# Designing a minibinder for a Variovorax DUF1488 protein

Our target is a DUF1488 domain-containing protein from an unclassified Variovorax.

Target sequence: MTSDAIYCFDRASVLFSIYPDGLTGRRVIAEISEDALRDLFGATGGGDSLVQACREHFGVIEQTALHHHRRDPTRPVALVTDDFSVSAVVSEA

Starting binder: MIIEKIRELIKDASPEIREEALRYAEEMLRLFGIDPYGDAYDAYSRRVIRMVERNALAFVREKSQ

Every structure and binding outcome here is a computed prediction, and none has been tested by experiment.

## The contacts along helices 2 and 3

We begin with L31H/M51Y/F59V/E62Q. The binder's L31 packs against target L15 and I29, and its backbone hydrogen-bonds to target R27. Binder M51 grazes target D10, while F59 and E62 rest on target F9. It would seem that these substitutions leave predicted affinity about where it was.

The pose shifts. H31 now hydrogen-bonds to the backbone of target D4 and A5, and Y51 reaches target R11, L15, I29 and E31. Meanwhile, binder A58 loses target F9 and Q62 hardly reaches it. Gains and losses may cancel, and we keep the starting design as our parent sequence.

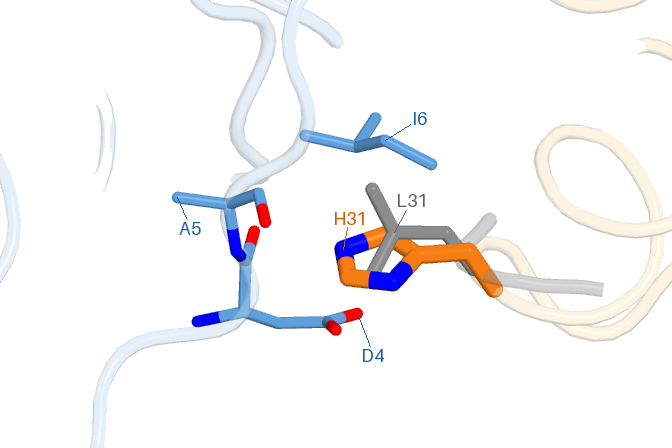
L31H near target D4, A5 and I6, with the old binder laid onto the new pose, the old side chain gray, the new one orange and target residues blue. Only one of the repeated predictions is pictured each time, with dashes for its possible hydrogen bonds; the text follows the consensus of the predictions, so the two can differ.

Round two is R50A/E62D. Binder R50 has no steady target contact, and E62 lies against target F9. The pair seems favorable to predicted binding. A50 stays clear of the target and the shorter D62 still packs on F9, so the contacts don't explain the gain. Both substitutions enter the parent sequence.

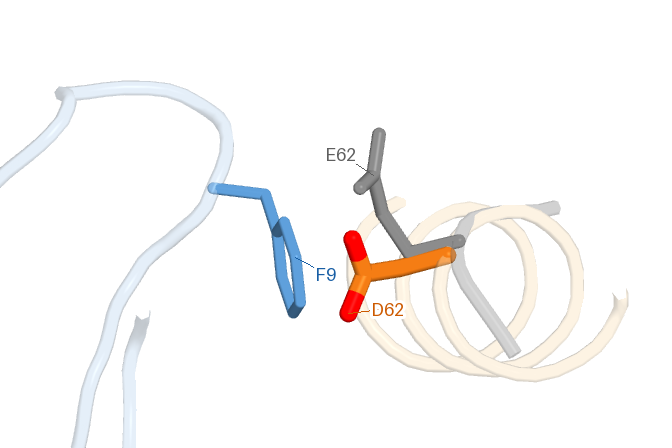
E62D beside target F9.

Next comes E27R, at a helix 2 position that only brushes target I6. With it in place, the modelled binder plausibly binds better. The new arginine packs on I6 and hydrogen-bonds to the backbone of target S3 and A5, while binder K63 gains a salt bridge with target D48. These additions may outweigh the arginine's closeness to the like-charged target R55. We carry E27R forward.

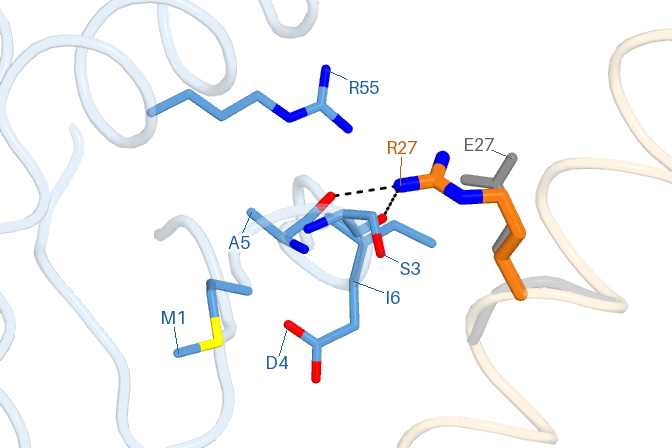
E27R with target M1, S3, D4, A5, I6 and R55.

## Position 31 and its surroundings

Round four is E4D/K5R/I6V/L31F. The first three sit in the binder's helix 1, with no steady target contact; L31, as we saw, packs on target L15 and I29. This variant's predicted affinity increases.

F31 keeps the leucine's contacts and adds target D4, I6 and F16. Elsewhere, binder R27 loses its bond to target A5 and moves away from target R55, and the K63 salt bridge disappears. A broad nonpolar ring covering more of this greasy patch is the likeliest explanation, although we haven't tested it alone. All four substitutions join the parent sequence.

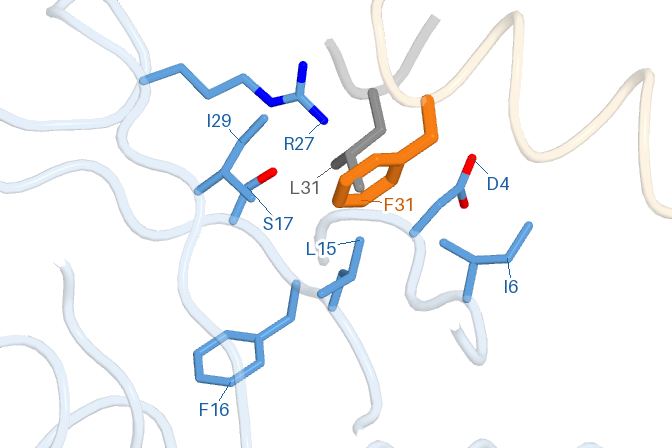
L31F among target D4, I6, L15, F16, S17, R27 and I29.

Now F31Y adds a hydroxyl to that ring, where it lies against target D4, I6, L15, F16 and I29. The sequence is predicted to bind far more loosely. Yet tyrosine keeps every contact and even hydrogen-bonds to the backbone of target F16. Perhaps that bond cannot repay the cost of taking a hydroxyl out of water and fitting it into a snug site. We keep phenylalanine.

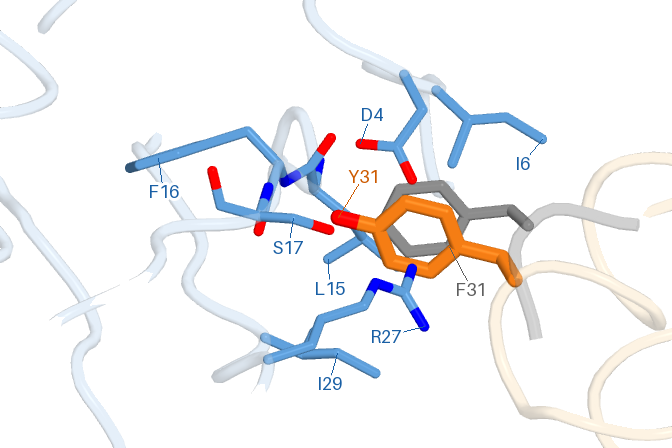
F31Y among target D4, I6, L15, F16, S17, R27 and I29.

Round six, R27E, restores glutamate where the binder's arginine now only skims target I6. The computed binding call is essentially no change. E27 packs on target S3 and I6 and hydrogen-bonds to S3, while binder F31 loses target D4. So the arginine's earlier advantage apparently depends on the surrounding sequence. The parent sequence stays as it is.

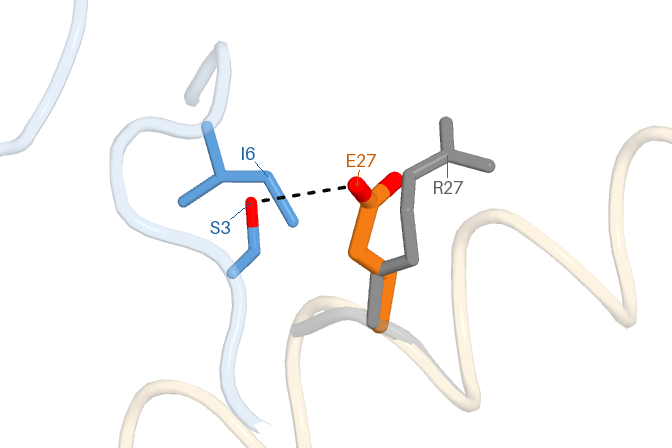
R27E beside target S3 and I6.

## The target's stretch from I6 to D10

In round seven we have Y24W/R27I/F31Y/R54I. Binder Y24 packs on target I6 and F9 and hydrogen-bonds to the backbone of target Y7. Binder R27 grazes I6, F31 covers the patch around target L15, and R54 forms a salt bridge with target D10. It would seem that this set leaves predicted affinity much lower, and we discard it. The model cannot place the binder reliably, so we have no new contacts to read. F31Y was costly alone, and losing the salt bridge may add to that.

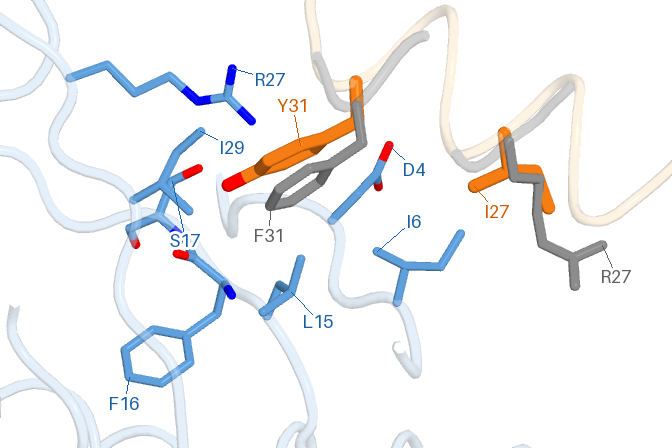
F31Y and R27I laid onto the parent's pose, with target D4, I6, L15, F16, S17, R27 and I29.

Y24K/F31M replaces both the binder's tyrosine on target I6, Y7 and F9 and its phenylalanine on the L15 patch. In the parent sequence, this pair seems unfavorable to predicted binding. K24 keeps I6 and finds a salt bridge with target D48, but gives up F9 and the Y7 bond. M31 misses target F16, and binder N55 loses its hydrogen bonds to target D10. Flexible chains probably cover these surfaces less well than rings do, so the rings stay.

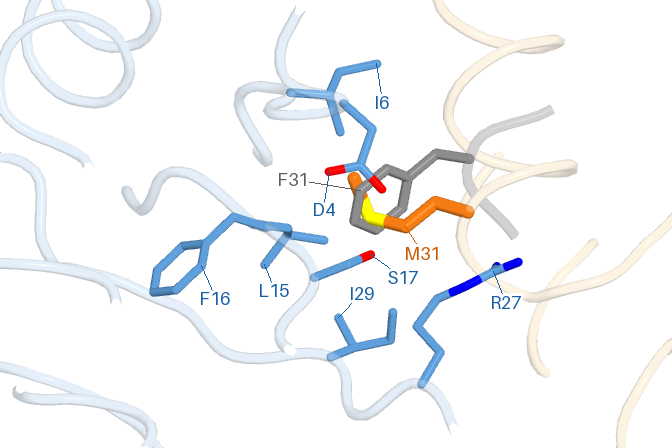
F31M among target D4, I6, L15, F16, S17, R27 and I29.

Round nine is R5Q/I10V/I34V/D62N. Of these binder residues, only D62 steadily touches the target, at F9. The variant plausibly binds about the same in the model. N62 packs on F9 too, suggesting that a negative charge isn't needed there, and the other three remain out of contact. We don't adopt the set.

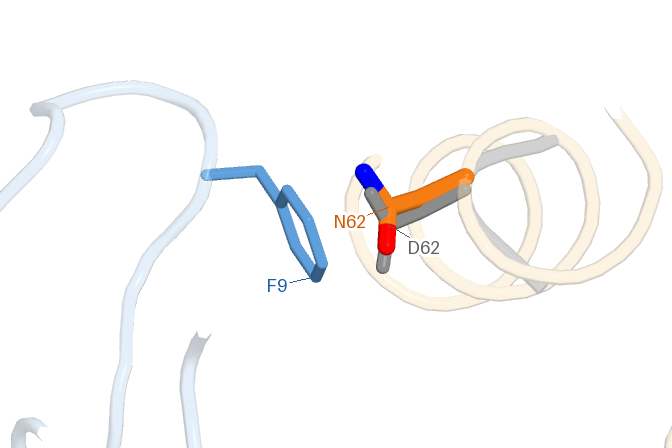
D62N beside target F9.

Then we try Y24F/R27V/F32H/R54N. We know binder Y24's bond to target Y7, R27's light touch on target I6 and R54's salt bridge with target D10; binder F32 packs on target L15 and I29. Predicted affinity decreases sharply, and no dependable pose emerges. The set removes a hydroxyl and a positive charge while putting a polar ring at a nonpolar contact. Any of these could matter, and we keep none.

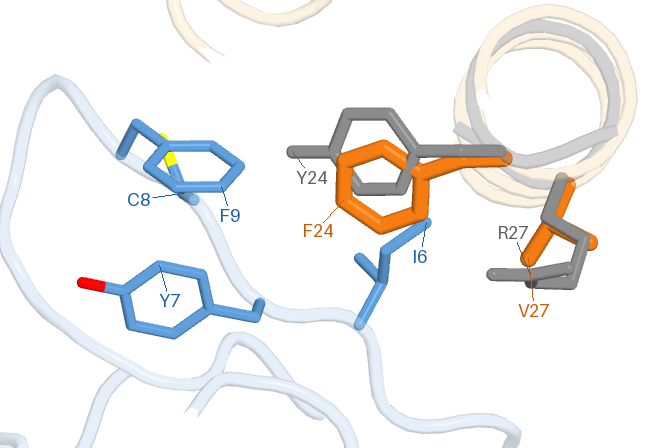
Y24F and R27V laid onto the parent's pose, with target I6, Y7, C8 and F9.

Round eleven, Y24W/R27A, changes the two binder residues that share target I6, with Y24 also reaching Y7 and F9. This sequence is expected to bind much more loosely, and we set it aside. W24 keeps I6 and the backbone bond to Y7 but loses F9, and A27 scarcely meets I6. Binder N55 gains packing on target C8 and F9 but loses its bond to the D10 side chain. Since position 27 tolerated a charge reversal, suspicion falls on the bulkier tryptophan, though it isn't isolated here.

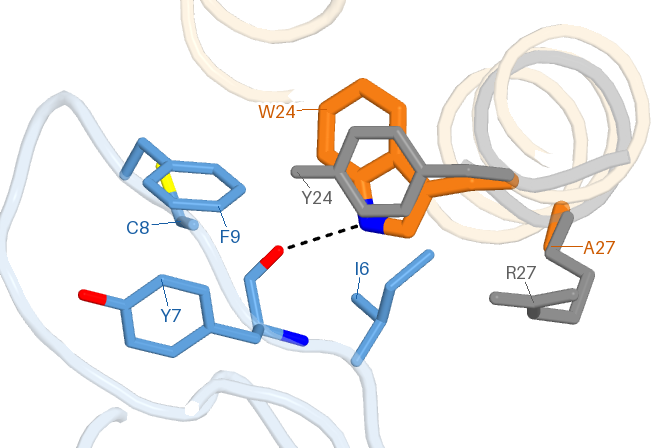
Y24W and R27A with target I6, Y7, C8 and F9.

Now consider N55D alone. This helix 3 asparagine hydrogen-bonds to the backbone of target F9 and D10, and to the D10 side chain. The predicted call is a large loss. D55 keeps the backbone bonds and packs on target C8, F9 and D10, but the side-chain bond is gone. Asparagine's amide can donate a hydrogen bond to a carboxylate; aspartate ordinarily cannot, and it brings a like charge. That probably explains the result, and N55 stays.

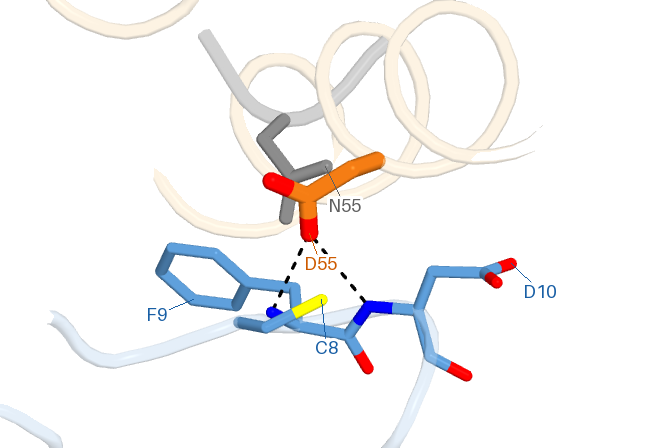
N55D with target C8, F9 and D10.

Round thirteen, F31W/R54Q, alters the binder's ring on the L15 patch and its salt bridge to target D10. It would seem to leave predicted affinity far lower. W31 packs on target I6, L15, F16, R27 and I29 but loses D4, and binder Y24 comes off I6. Q54 makes only glancing contact with D10. An oversized ring, the missing charge, or both could be responsible. The parent sequence stands.

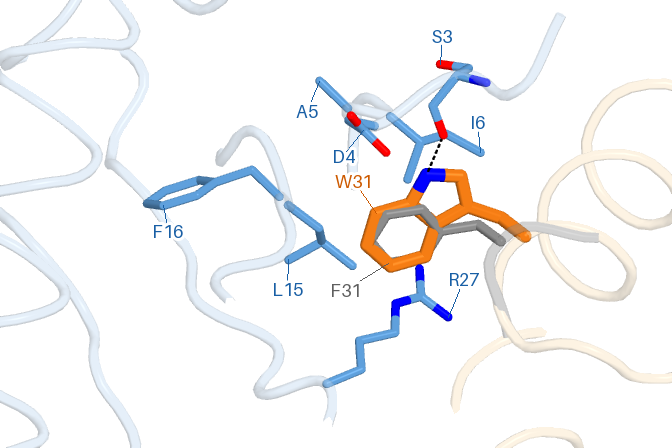
F31W among target S3, D4, A5, I6, L15, F16 and R27.

## Helix 3 and the aromatic contacts

A50R restores the original arginine at a binder position with no steady target contact. It seems inconsequential for predicted binding, and the arginine finds no steady partner either. That hints that E62D mattered more in round two, although the background has since changed. We keep A50.

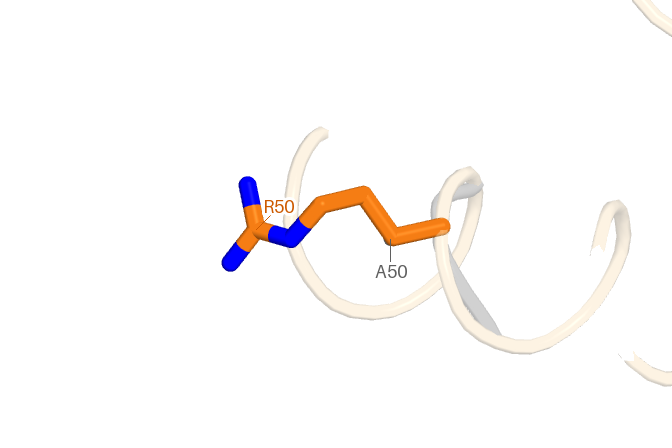
A50R, with no target residue close enough to be drawn.

Round fifteen is F59I, where the binder's phenylalanine packs on target F9. With isoleucine in place, the modelled binder plausibly binds far worse. I59 still touches F9, but binder D62 no longer does. A flat ring may suit this aromatic partner better than a branched chain. Valine was tolerated here in round one, but with other substitutions and a shifted pose, so the preference may belong to this arrangement. F59 remains.

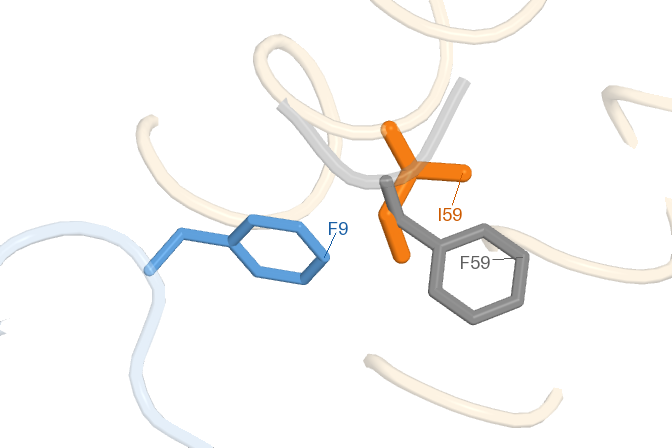
F59I beside target F9.

Next is Y24I/F31W/N55T/A58V. Binder Y24 and A58 both touch target F9, N55 hydrogen-bonds to F9 and D10, and F31 covers the L15 patch. The variant's computed affinity drops steeply, and its placement is too uncertain to describe. Disturbing both the nonpolar patch and the hydrogen bonds probably leaves too little to hold it, though we can't divide the blame. Nothing is carried forward.

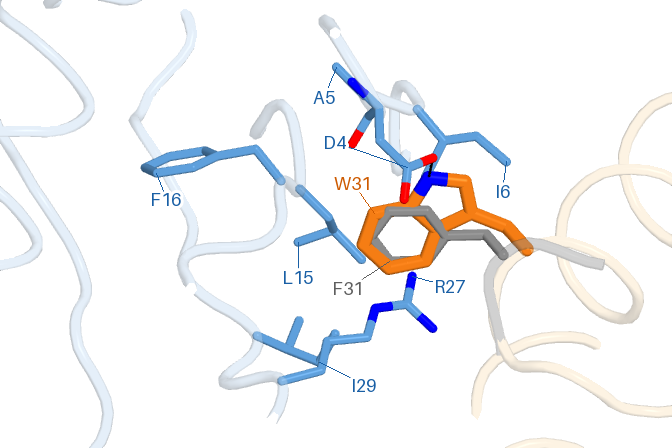
F31W with target D4, A5, I6, L15, F16, R27 and I29.

F32D/F59K puts charges in place of two binder rings, F32 on target L15 and I29, and F59 on target F9. The sequence is predicted to bind far more loosely. D32 loses L15 and only grazes I29, while K59 still lies against F9. Charged groups are costly to pull out of water, and these nonpolar partners likely offer little in return. We retain both phenylalanines.

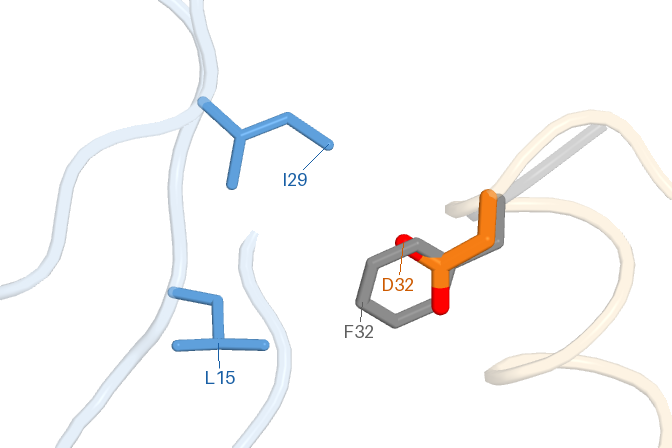
F32D beside target L15 and I29.

Round eighteen is Y24I/A58Y. Binder Y24 spans target I6, Y7 and F9, and the small A58 sits against F9. The modelled call is a heavy loss, so the parent sequence is unchanged. Y58 packs on F9, but I24 has no steady contact. Binder M28 also loses target C8, and N55 loses its bonds to target D10. A ring at 58 apparently cannot replace the one at 24, and its bulk may itself disturb the fit.

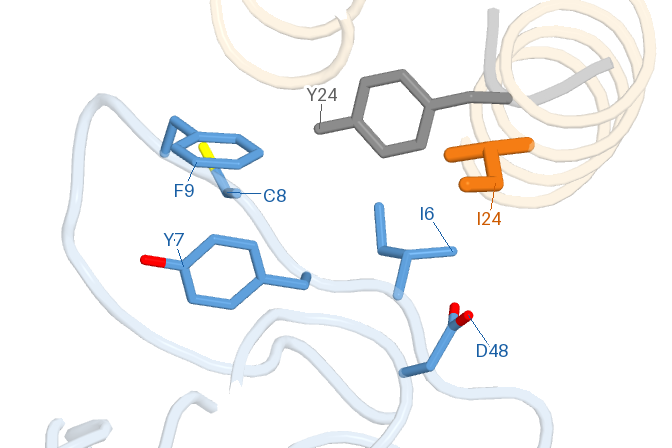
Y24I with target I6, Y7, C8, F9 and D48.

Y24L/F31M/A58S/D62A changes three binder residues that touch target F9, along with F31 on the L15 patch. It would seem to leave predicted affinity much lower. M31 keeps the phenylalanine's partners, S58 and A62 still meet F9, and binder R27 gains a salt bridge with target D4. But L24 only brushes target I6, and binder N55 again loses its bonds to target D10. Those losses recur in several position 24 variants, making the tyrosine's removal a likely contributor. We leave this set behind.

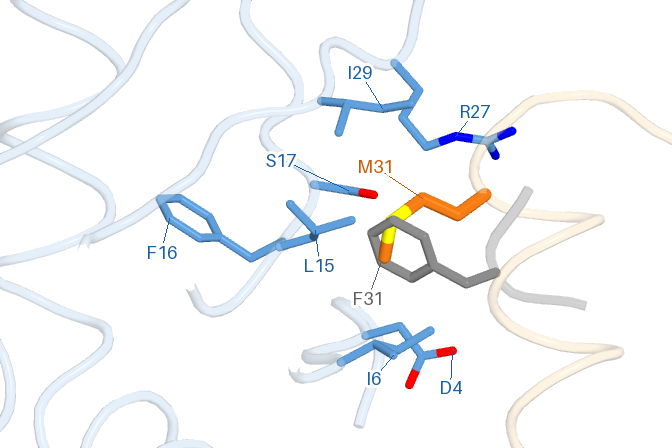
F31M among target D4, I6, L15, F16, S17, R27 and I29.

## What this target wants from a binder

The best design is the parent sequence from round four, carrying E4D/K5R/I6V/E27R/L31F/R50A/E62D. It has a confidently modelled interface and is predicted to bind far better than the starting design.

Final binder: MIIDRVRELIKDASPEIREEALRYAERMLRFFGIDPYGDAYDAYSRRVIAMVERNALAFVRDKSQ

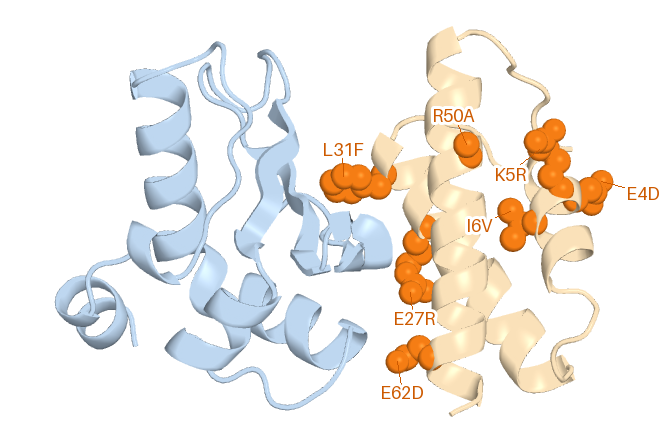
The whole final complex, with the target pale blue, the binder pale orange and side chains that differ from the start as orange spheres.

On the binder's helix 2, the predictions favor nonpolar coverage: phenylalanines at 31 and 32 over target L15 and I29, with F31 extending to I6 and F16. Binder M28, never varied, packs on target I6 and C8. Position 24 favors tyrosine, which combines packing on target I6 and F9 with a backbone bond to Y7. Every variant replacing it fares worse, though each carries other substitutions too.

On helix 3, the predictions favor an amide at 55 and a positive charge at 54 facing target D10, with the firmer evidence for N55. Target F9 is best served by phenylalanine at 59, flanked by a small A58 and a short aspartate or asparagine at 62. Binder positions 27 and 50 allow more freedom, as do the helix 1 positions we sampled.

The predictions argue against a hydroxyl on the ring at 31, a negative charge at 55 and isoleucine at 59. Less directly, they discourage tryptophan at 24 or 31 and charges at 32 and 59. On this target, an extra hydrogen bond or salt bridge is no guarantee of better predicted binding; the designs that fare best keep their nonpolar rings well seated and their bonds to target D10 intact.